# Mutating a minibinder against a Vibrio cupin protein

The binder covers a surface of strands and loops on a cupin domain-containing protein from Vibrio parahaemolyticus, where aromatic rings and prolines lie among charged side chains. The binder itself is a helical protein of 71 residues.

Target sequence: MLNMDFSQRVVIETGSQNWVASPSQGVWRKPLEREAKESGHVTSVVKYEAGSRFSPHFHPYGEEIFVLSGEFRDELGIYPTHTWLRSPHMSEHFPFVEEETVIWVKTGHFRSEVEWKCETLRT

Starting binder: QRPLSLEEAEELARRMLARSGASEEFKRLTAEGFIRVIARDYREGRRHTRAEIQQLFREQAAANGLDLEPV

Folding the sequences together gives this model.
């Protein structure tokens, strides 16, 4: 558990954090939030070394990405610096980069299928 | 080192998840997504050993905040 008490204000200057190696070669993380139980709720800054790629994978309960620097790519497109993208529950992608790229990423933050599909209760 | 069948890969993924404290729903979704990737690899003519399956699953699970151990 990291910063998952939402009653608490959190401020992190990520420039002062150290990069932590991912199991994927060439991928580094600065963790901001981590639950890893009900939905795998994670928020991180992620660095991809030039020429790196991440294995194809799925995101239970969705994913949001904001490109902080460089150019993020996947099988569906090319996303330059300052692009925001949102992918739905159980979306798949396999990201890769040519130049060093840094993103902010949040996963597992969309609620269960029932909660995020409940449009008929909104007026 | 022989390649695992798709069924063997699925069982291995479930064994890796068995010690996780994650909810049963999150475990099921995680394994389902992984097996879809492996099934596609196999349709494309790729094959994976036990060690490769474990490393691939560790990588994909870590993308969703699960730190899994080999079994």
């Amino acid at each position: 558990m990291l910063n998952m008490d939402f009653s608490q204000r959190v401020v992190i200057e990520t420039g002062s954090q150290n990069w932590v190696a991912s199991p994927s070669q060439g991928v580094w993380r600065k963790p901001l939030e981590r639950e890893a139980k009900e939905s795998g709720h994670v928020t991180s800054v992620v660095k991809y070394e030039a020429g790196s790629r991440f294995s194809p994978h799925f995101h239970p309960y969705g994913e949001e990405i904001f490109v902080l620097s460089g150019e993020f790519r996947d099988e569906l497109g090319i996303y330059p610096t300052h692009t925001w993208l949102r992918s739905p529950h159980m979306s798949e992608h396999f990201p890769f980069v040519e130049e060093e790229t840094v993103i902010w990423v949040k996963t597992g933050h969309f609620r269960s299928e029932v909660e995020w599909k409940c449009e008929t209760l909104r007026t | 080192q022989r390649p695992l069948s798709l069924e063997e890969a699925e069982e291995l993924a479930r064994r890796m998840l068995a010690r996780s404290g994650a909810s049963e729903e999150f475990k099921r979704l995680t394994a389902e997504g992984f097996i879809r990737v492996i099934a596609r690899d196999y349709r494309e003519g790729r094959r994976h050993t036990r060690a490769e399956i474990q490393q691939l699953f560790r990588e994909q699970a870590a993308a969703n905040g699960l730190d899994l151990e080999p079994v």

Every structure and binding verdict here comes from computation, not measurement. Each trial modifies the best design so far, called the incumbent. Mutated residues belong to the binder, and the partners they touch belong to the target.

## Trial 1

Glu25 to Asp shortens a side chain hydrogen-bonded to target Tyr61, Val37 to Ile enlarges one against Pro56 and Phe58, and Leu66 to Trp replaces one against Ala36. Relative to the start, predicted binding improves, and all three mutations are kept.

Trp66 lies against target Glu38, Ser39 and Pro60 and hydrogen-bonds to the Gly40 backbone. Asp25 retains Tyr61, while Ile37 meets Phe58 and Glu92. The indole's broad face and NH donor plausibly help, although its contribution is not isolated.

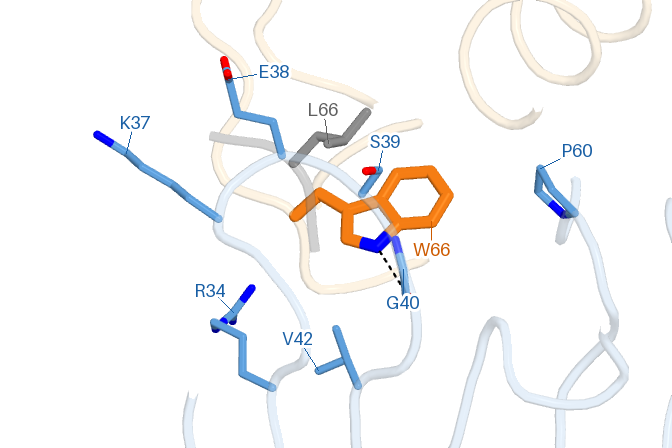
Leu66 to Trp, old side chain gray and new orange, with target residues including Glu38, Gly40 and Pro60 in blue. Each close-up shows one of several predicted models, with close polar atoms joined by dashes; a bond that most other predictions lack is treated as absent in the text.

## Trial 2

Tyr42 to Glu and Glu69 to Gln alter residues with no lasting target contact. When introduced, they have essentially no effect on predicted binding, and the incumbent stays. Neither replacement engages the target, which probably explains the result.

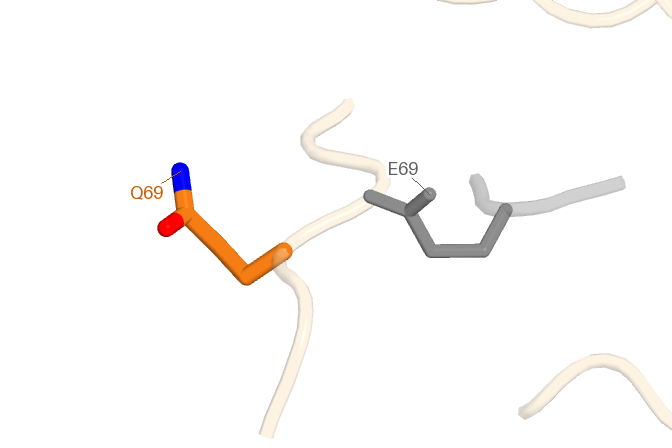
Glu69 to Gln, with the old binder overlaid on the new pose and no target residue near enough to draw.

## Trial 3

Leu29 to Ala trims a residue touching target Pro60, Tyr61, His89 and Met90. With it come Leu56 to Thr near Ser55, Ala63 to Val against His57, and Asp67 to Glu at a salt bridge with Arg29. The predicted verdict is strongly unfavorable.

Ala29 reaches only Tyr61, and Glu67 lacks the salt bridge. Lost hydrophobic burial and lost charge pairing may both contribute.

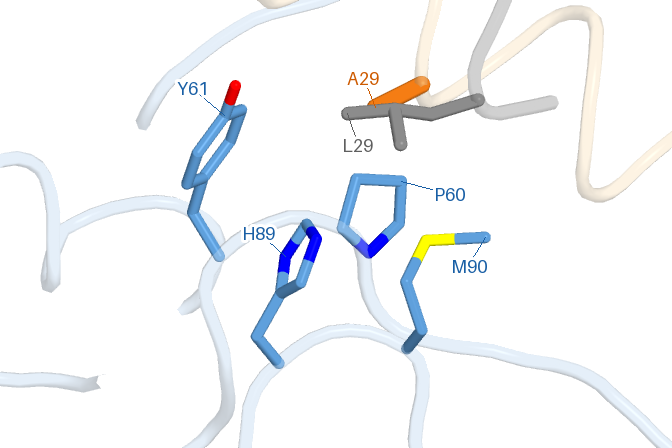
Leu29 to Ala beside target Pro60, Tyr61, His89 and Met90.

## Trial 4

Thr30 to Met lengthens a residue grazing target Phe58 and Pro60, while Arg50 to Ser lies off the interface. Following these mutations, the modelled complex is more stable, and the variant becomes the incumbent.

Met30 settles against both rings, suggesting that its flexible, nonpolar chain fills spare room. Ser50 makes no lasting contact but could contribute indirectly.

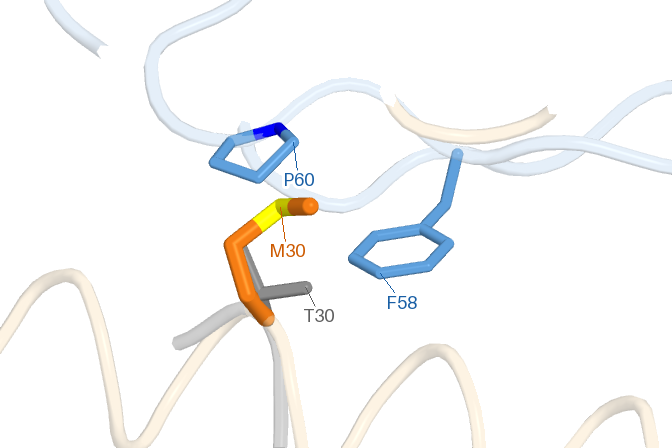
Thr30 to Met beside target Phe58 and Pro60.

## Trial 5

Ile37 to His changes a contact with target Pro56, Phe58 and Glu92, and Leu68 to His one with Glu38. Asn64 to Ser shortens a residue hydrogen-bonded to His59 and the Phe58 backbone. The call is that predicted binding is down.

Ser64 keeps only its backbone bond to target Thr107, apparently too short for the other partners. His37 merely brushes Pro56. A new bond from His68 to the Glu38 backbone seems insufficient compensation.

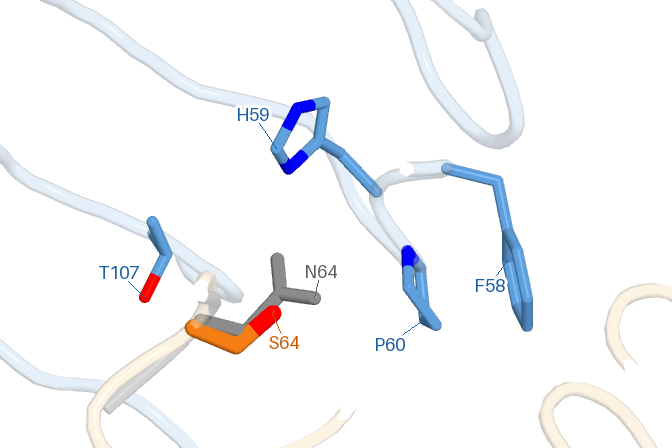
Asn64 to Ser beside target Phe58, His59, Pro60 and Thr107.

## Trial 6

Met30 to Thr shrinks the residue on target Phe58 and Pro60, and Glu69 to Gln neutralizes one now salt-bridged to Lys37. Against the target, this form is predicted to perform worse than the incumbent.

Both replacements only skim their partners. Since Gln69 was tolerated in trial 2, lost methionine packing is a reasonable suspect, though there was then no salt bridge to lose.

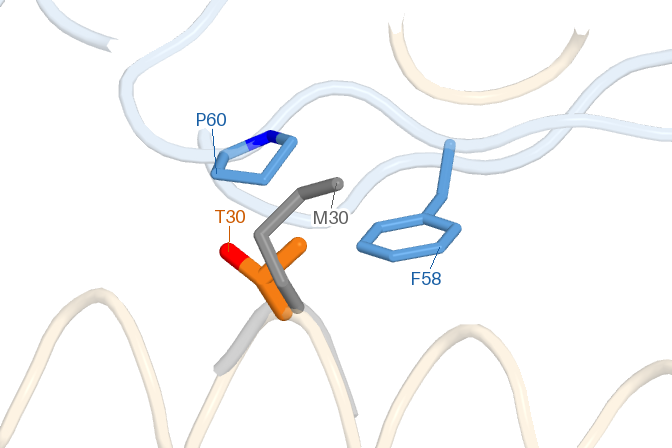
Met30 to Thr beside target Phe58 and Pro60.

## Trial 7

Leu29 to Met changes the residue against target Tyr61, His89 and Met90, and Arg58 to Lys the one against Pro23. Predicted binding persists about unchanged, so the incumbent stands.

Met29 keeps those partners, suggesting that a similarly sized hydrophobic chain suffices. Lys58 loosens its contact with Pro23 at little apparent cost.

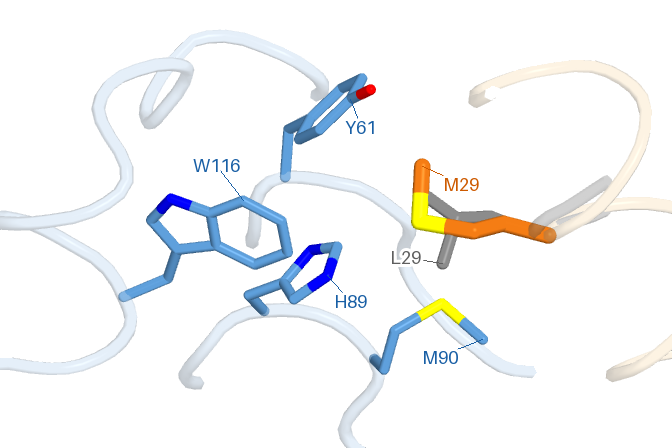
Leu29 to Met beside target Tyr61, His89, Met90 and Trp116.

## Trial 8

Ala22 to Gly alters a faint contact with target Ser39, and Gly33 to Leu faint contacts with Phe58 and Met90. Ile37 to Val trims the residue on Pro56, Phe58 and Glu92, while Glu59 to Arg reverses a charge against Ser24. Introduced together, they severely impair predicted binding.

Leu33 presses on target Phe58, Pro60 and Met90, Val37 retains only Phe58, and Arg59 disengages. Binder Met30 loses Phe58, so bulk at position 33 may displace neighboring packing.

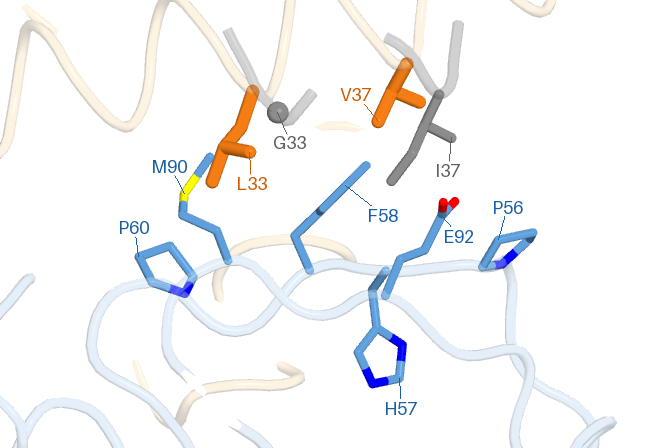
Ile37 to Val and Gly33 to Leu near target Pro56, Phe58, Pro60, Met90 and Glu92.

## Trial 9

Ile37 to Asn puts a polar residue at the contact with target Pro56, Phe58 and Glu92, and Leu56 to Met changes one grazing Ser55. The predicted verdict is neutral, and neither is kept.

Asn37 hydrogen-bonds to Glu92, perhaps offsetting the lost packing. Met56 has no lasting partner.

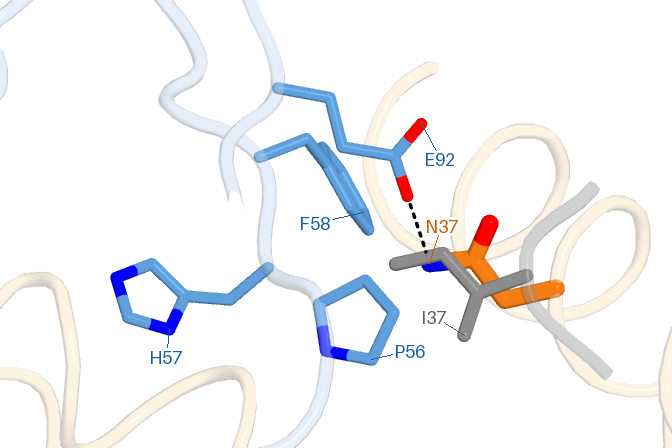
Ile37 to Asn beside target Pro56, His57, Phe58 and Glu92.

## Trial 10

Met30 to Thr and Glu69 to Gln again alter the packing on target Phe58 and Pro60 and the salt bridge to Lys37. Tyr42 to Glu and Phe57 to Leu, both off the interface, accompany them. Following these mutations, the modelled complex is more stable, and all four carry forward.

Thr30 makes only faint contact, while the backbones of binder Gly21 and Gln69 bond to target Glu38, and that of binder Ser23 to Ser39. Comparison with trial 6 points to Glu42, Leu57 or both. Neither engages the target, so their contacts do not explain the gain.

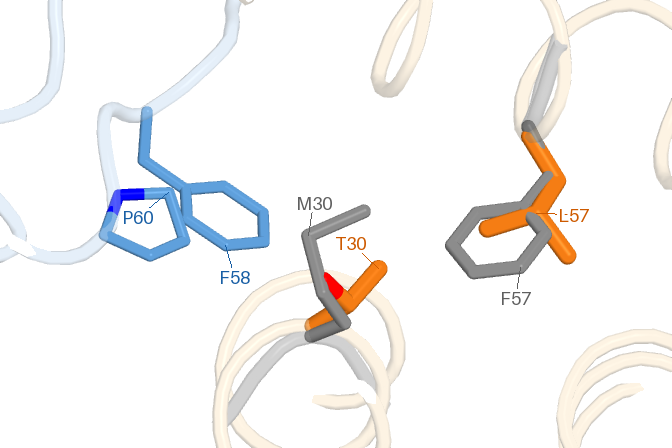
Met30 to Thr and Phe57 to Leu, with target Phe58 and Pro60.

## Trial 11

Phe26 to Tyr modifies a ring among target Ser39, Gly40, Pro60, Tyr61 and Arg111. Asn64 to Tyr replaces the partner of Phe58, His59 and Thr107, Gly65 to Ala alters a residue backbone-bonded to Arg34, and Leu68 to Asn one brushing Glu38. The call is that predicted binding is sharply down.

Tyr64 moves onto target Glu38, Ser39, Gly40 and Val42, apparently displacing binder Trp66. Tyr26 retains only Ser39 and Pro60, Ala65 loses the Arg34 bond, and Asn68 is detached.

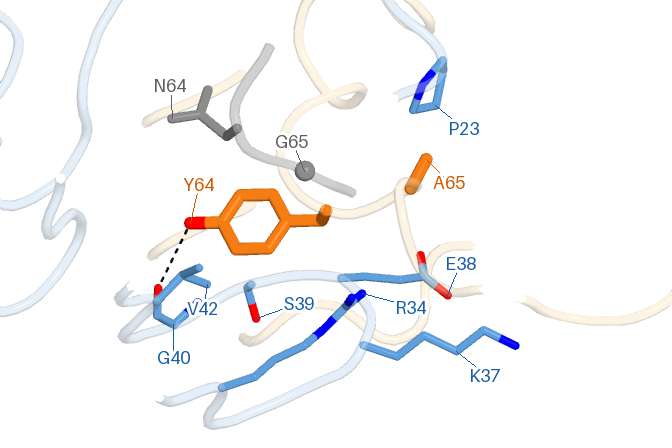
Asn64 to Tyr and Gly65 to Ala near target Arg34, Glu38, Ser39 and Gly40, with the old binder overlaid on the new pose.

## Trial 12

Ala63 to His enlarges the residue on target His57, and Trp66 to Leu removes the ring on Glu38, Ser39, Gly40 and Pro60. This form is predicted to perform worse than the incumbent.

His63 adds hydrogen bonds to Arg29 and Thr107, but Leu66 only grazes Ala36 and Lys37. Together with trial 1, this suggests that the target loop favors a broad aromatic face.

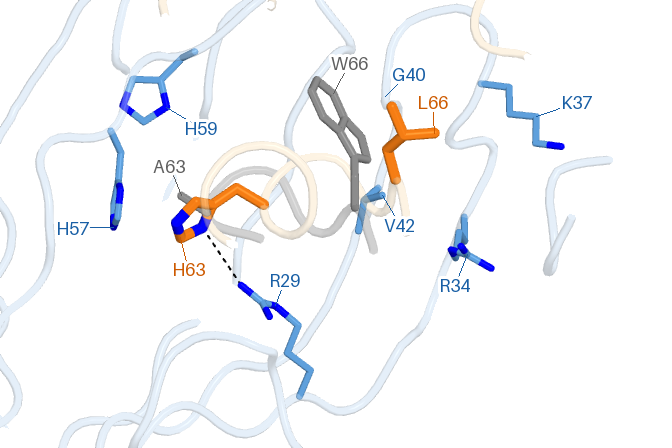
Trp66 to Leu and Ala63 to His near target Arg29, Lys37, Gly40 and His57.

## Trial 13

Gly65 to Gln adds a side chain where the backbone bonds to target Arg34, and Trp66 to Tyr exchanges the ring bonded to Gly40. Predicted binding remains about the same, and the incumbent is retained.

Tyr66 covers the same loop and preserves the Gly40 bond, so another aromatic donor seems acceptable. Gln65 adds hydrogen bonds to Val42, Ser44 and Thr107, which may only repay the cost of shedding water.

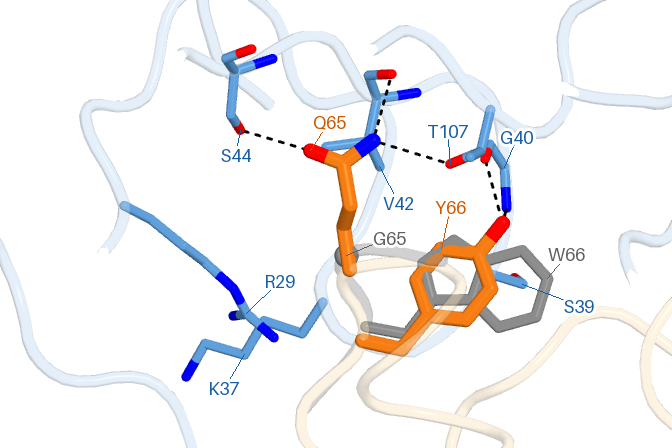
Trp66 to Tyr and Gly65 to Gln near target Gly40, Val42, Ser44 and Thr107.

## Trial 14

Asp25 to Glu lengthens the hydrogen-bond partner of target Tyr61, and Leu29 to Gln replaces the residue on Pro60, Tyr61, His89 and Met90. When introduced, the pair impairs predicted binding.

Glu25 scarcely reaches Tyr61. Gln29 bonds to His89 and retains Met90 but leaves Pro60 and Tyr61, probably because an amide suits these rings less well than a nonpolar chain does.

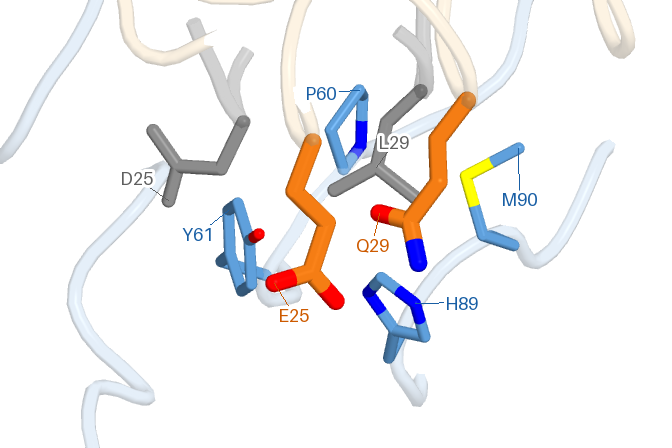
Leu29 to Gln and Asp25 to Glu beside target Pro60, Tyr61, His89 and Met90.

## Trial 15

Thr30 to Phe and Gly33 to Ala enlarge residues that lightly touch target Phe58. For this pair, the predicted verdict is strongly unfavorable.

Both now rest on Phe58, and Phe30 also on Pro60, yet binder Ser23 and Asp25 lose their bonds to target Ser39 and Tyr61. As in trial 8, added bulk may push the helix out of place.

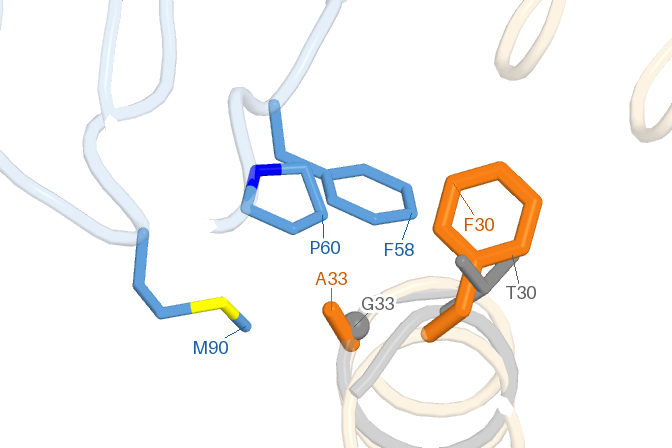
Thr30 to Phe and Gly33 to Ala beside target Phe58, Pro60 and Met90.

## Trial 16

Phe26 to Lys replaces the ring near target Pro60, Tyr61 and Arg111. Gln60 to Lys and Asn64 to Glu replace amides bonded to the Phe58 backbone, and Gln69 to Phe alters a residue backbone-bonded to Glu38. Following these mutations, the complex is predicted to be far less stable.

The binder cannot be placed reliably, so its new contacts are unknown. Burying charges at formerly neutral positions is one possible cause.

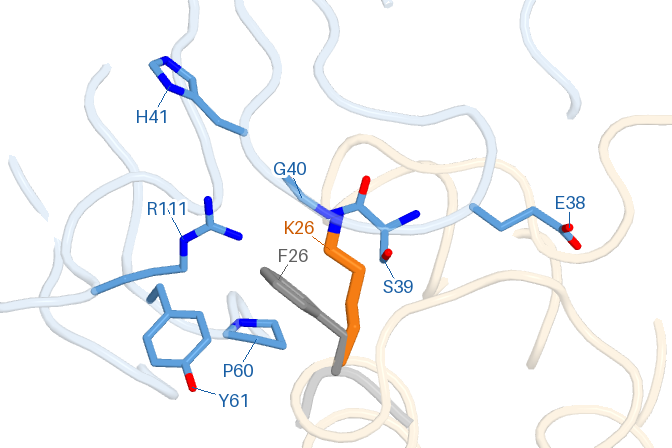
Phe26 to Lys near target Ser39, Pro60, Tyr61 and Arg111, with the variant overlaid on the earlier pose.

## Trial 17

Asp25 to Glu changes the partner of target Tyr61, Ala63 to Gln the residue on His57, and Trp66 to Phe the ring bonded to Gly40. The call is that predicted binding is down.

Glu25 keeps its bond and Gln63 gains one to Ser24. Phe66 covers the loop but has no side-chain donor for Gly40, and binder Phe26 loses target Gly40, Tyr61 and Arg111. Either loss could matter.

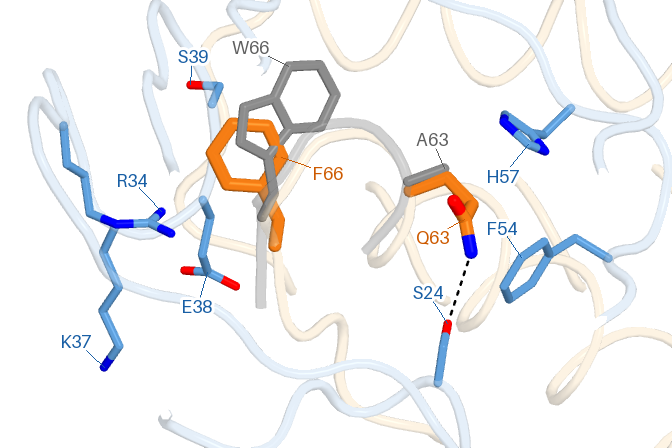
Trp66 to Phe and Ala63 to Gln near target Ser24, Glu38, Ser39, Phe54 and His57.

## What the target wants from a binder

The best design is that of trial 10, predicted to bind far better than the start. It carries Asp25, Ile37, Glu42, Ser50, Leu57, Trp66 and Gln69.

Final binder: QRPLSLEEAEELARRMLARSGASEDFKRLTAEGFIRIIARDEREGRRHTSAEIQQLLREQAAANGWDLQPV

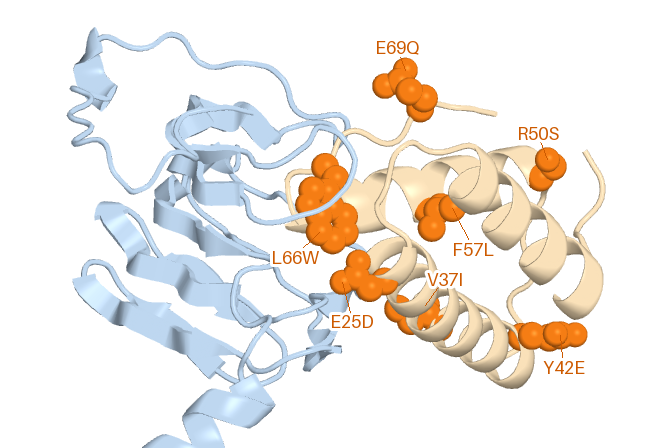
The final complex, with the target pale blue, the binder pale orange and side chains that differ from the start as orange spheres.

The predictions favor an aromatic hydrogen-bond donor, Trp or Tyr, at binder position 66, facing the target loop around Gly40. They also favor binder Phe26 and a Leu or Met at position 29 over the patch around target Tyr61. The preferred polar contacts join binder Asp25 to target Tyr61, binder Gln60 and Asn64 to the target Phe58 backbone, and binder Asp67 to target Arg29. Binder position 37 accepts either Ile packing or an Asn hydrogen bond.

The predictions discourage enlarging binder Gly33 or Ala63, making position 29 small or polar, replacing Asn64, and introducing charges at positions 26 and 60. Because every trial combines mutations, these preferences remain inferences, but they suggest that a new contact is worth little when it displaces established ones.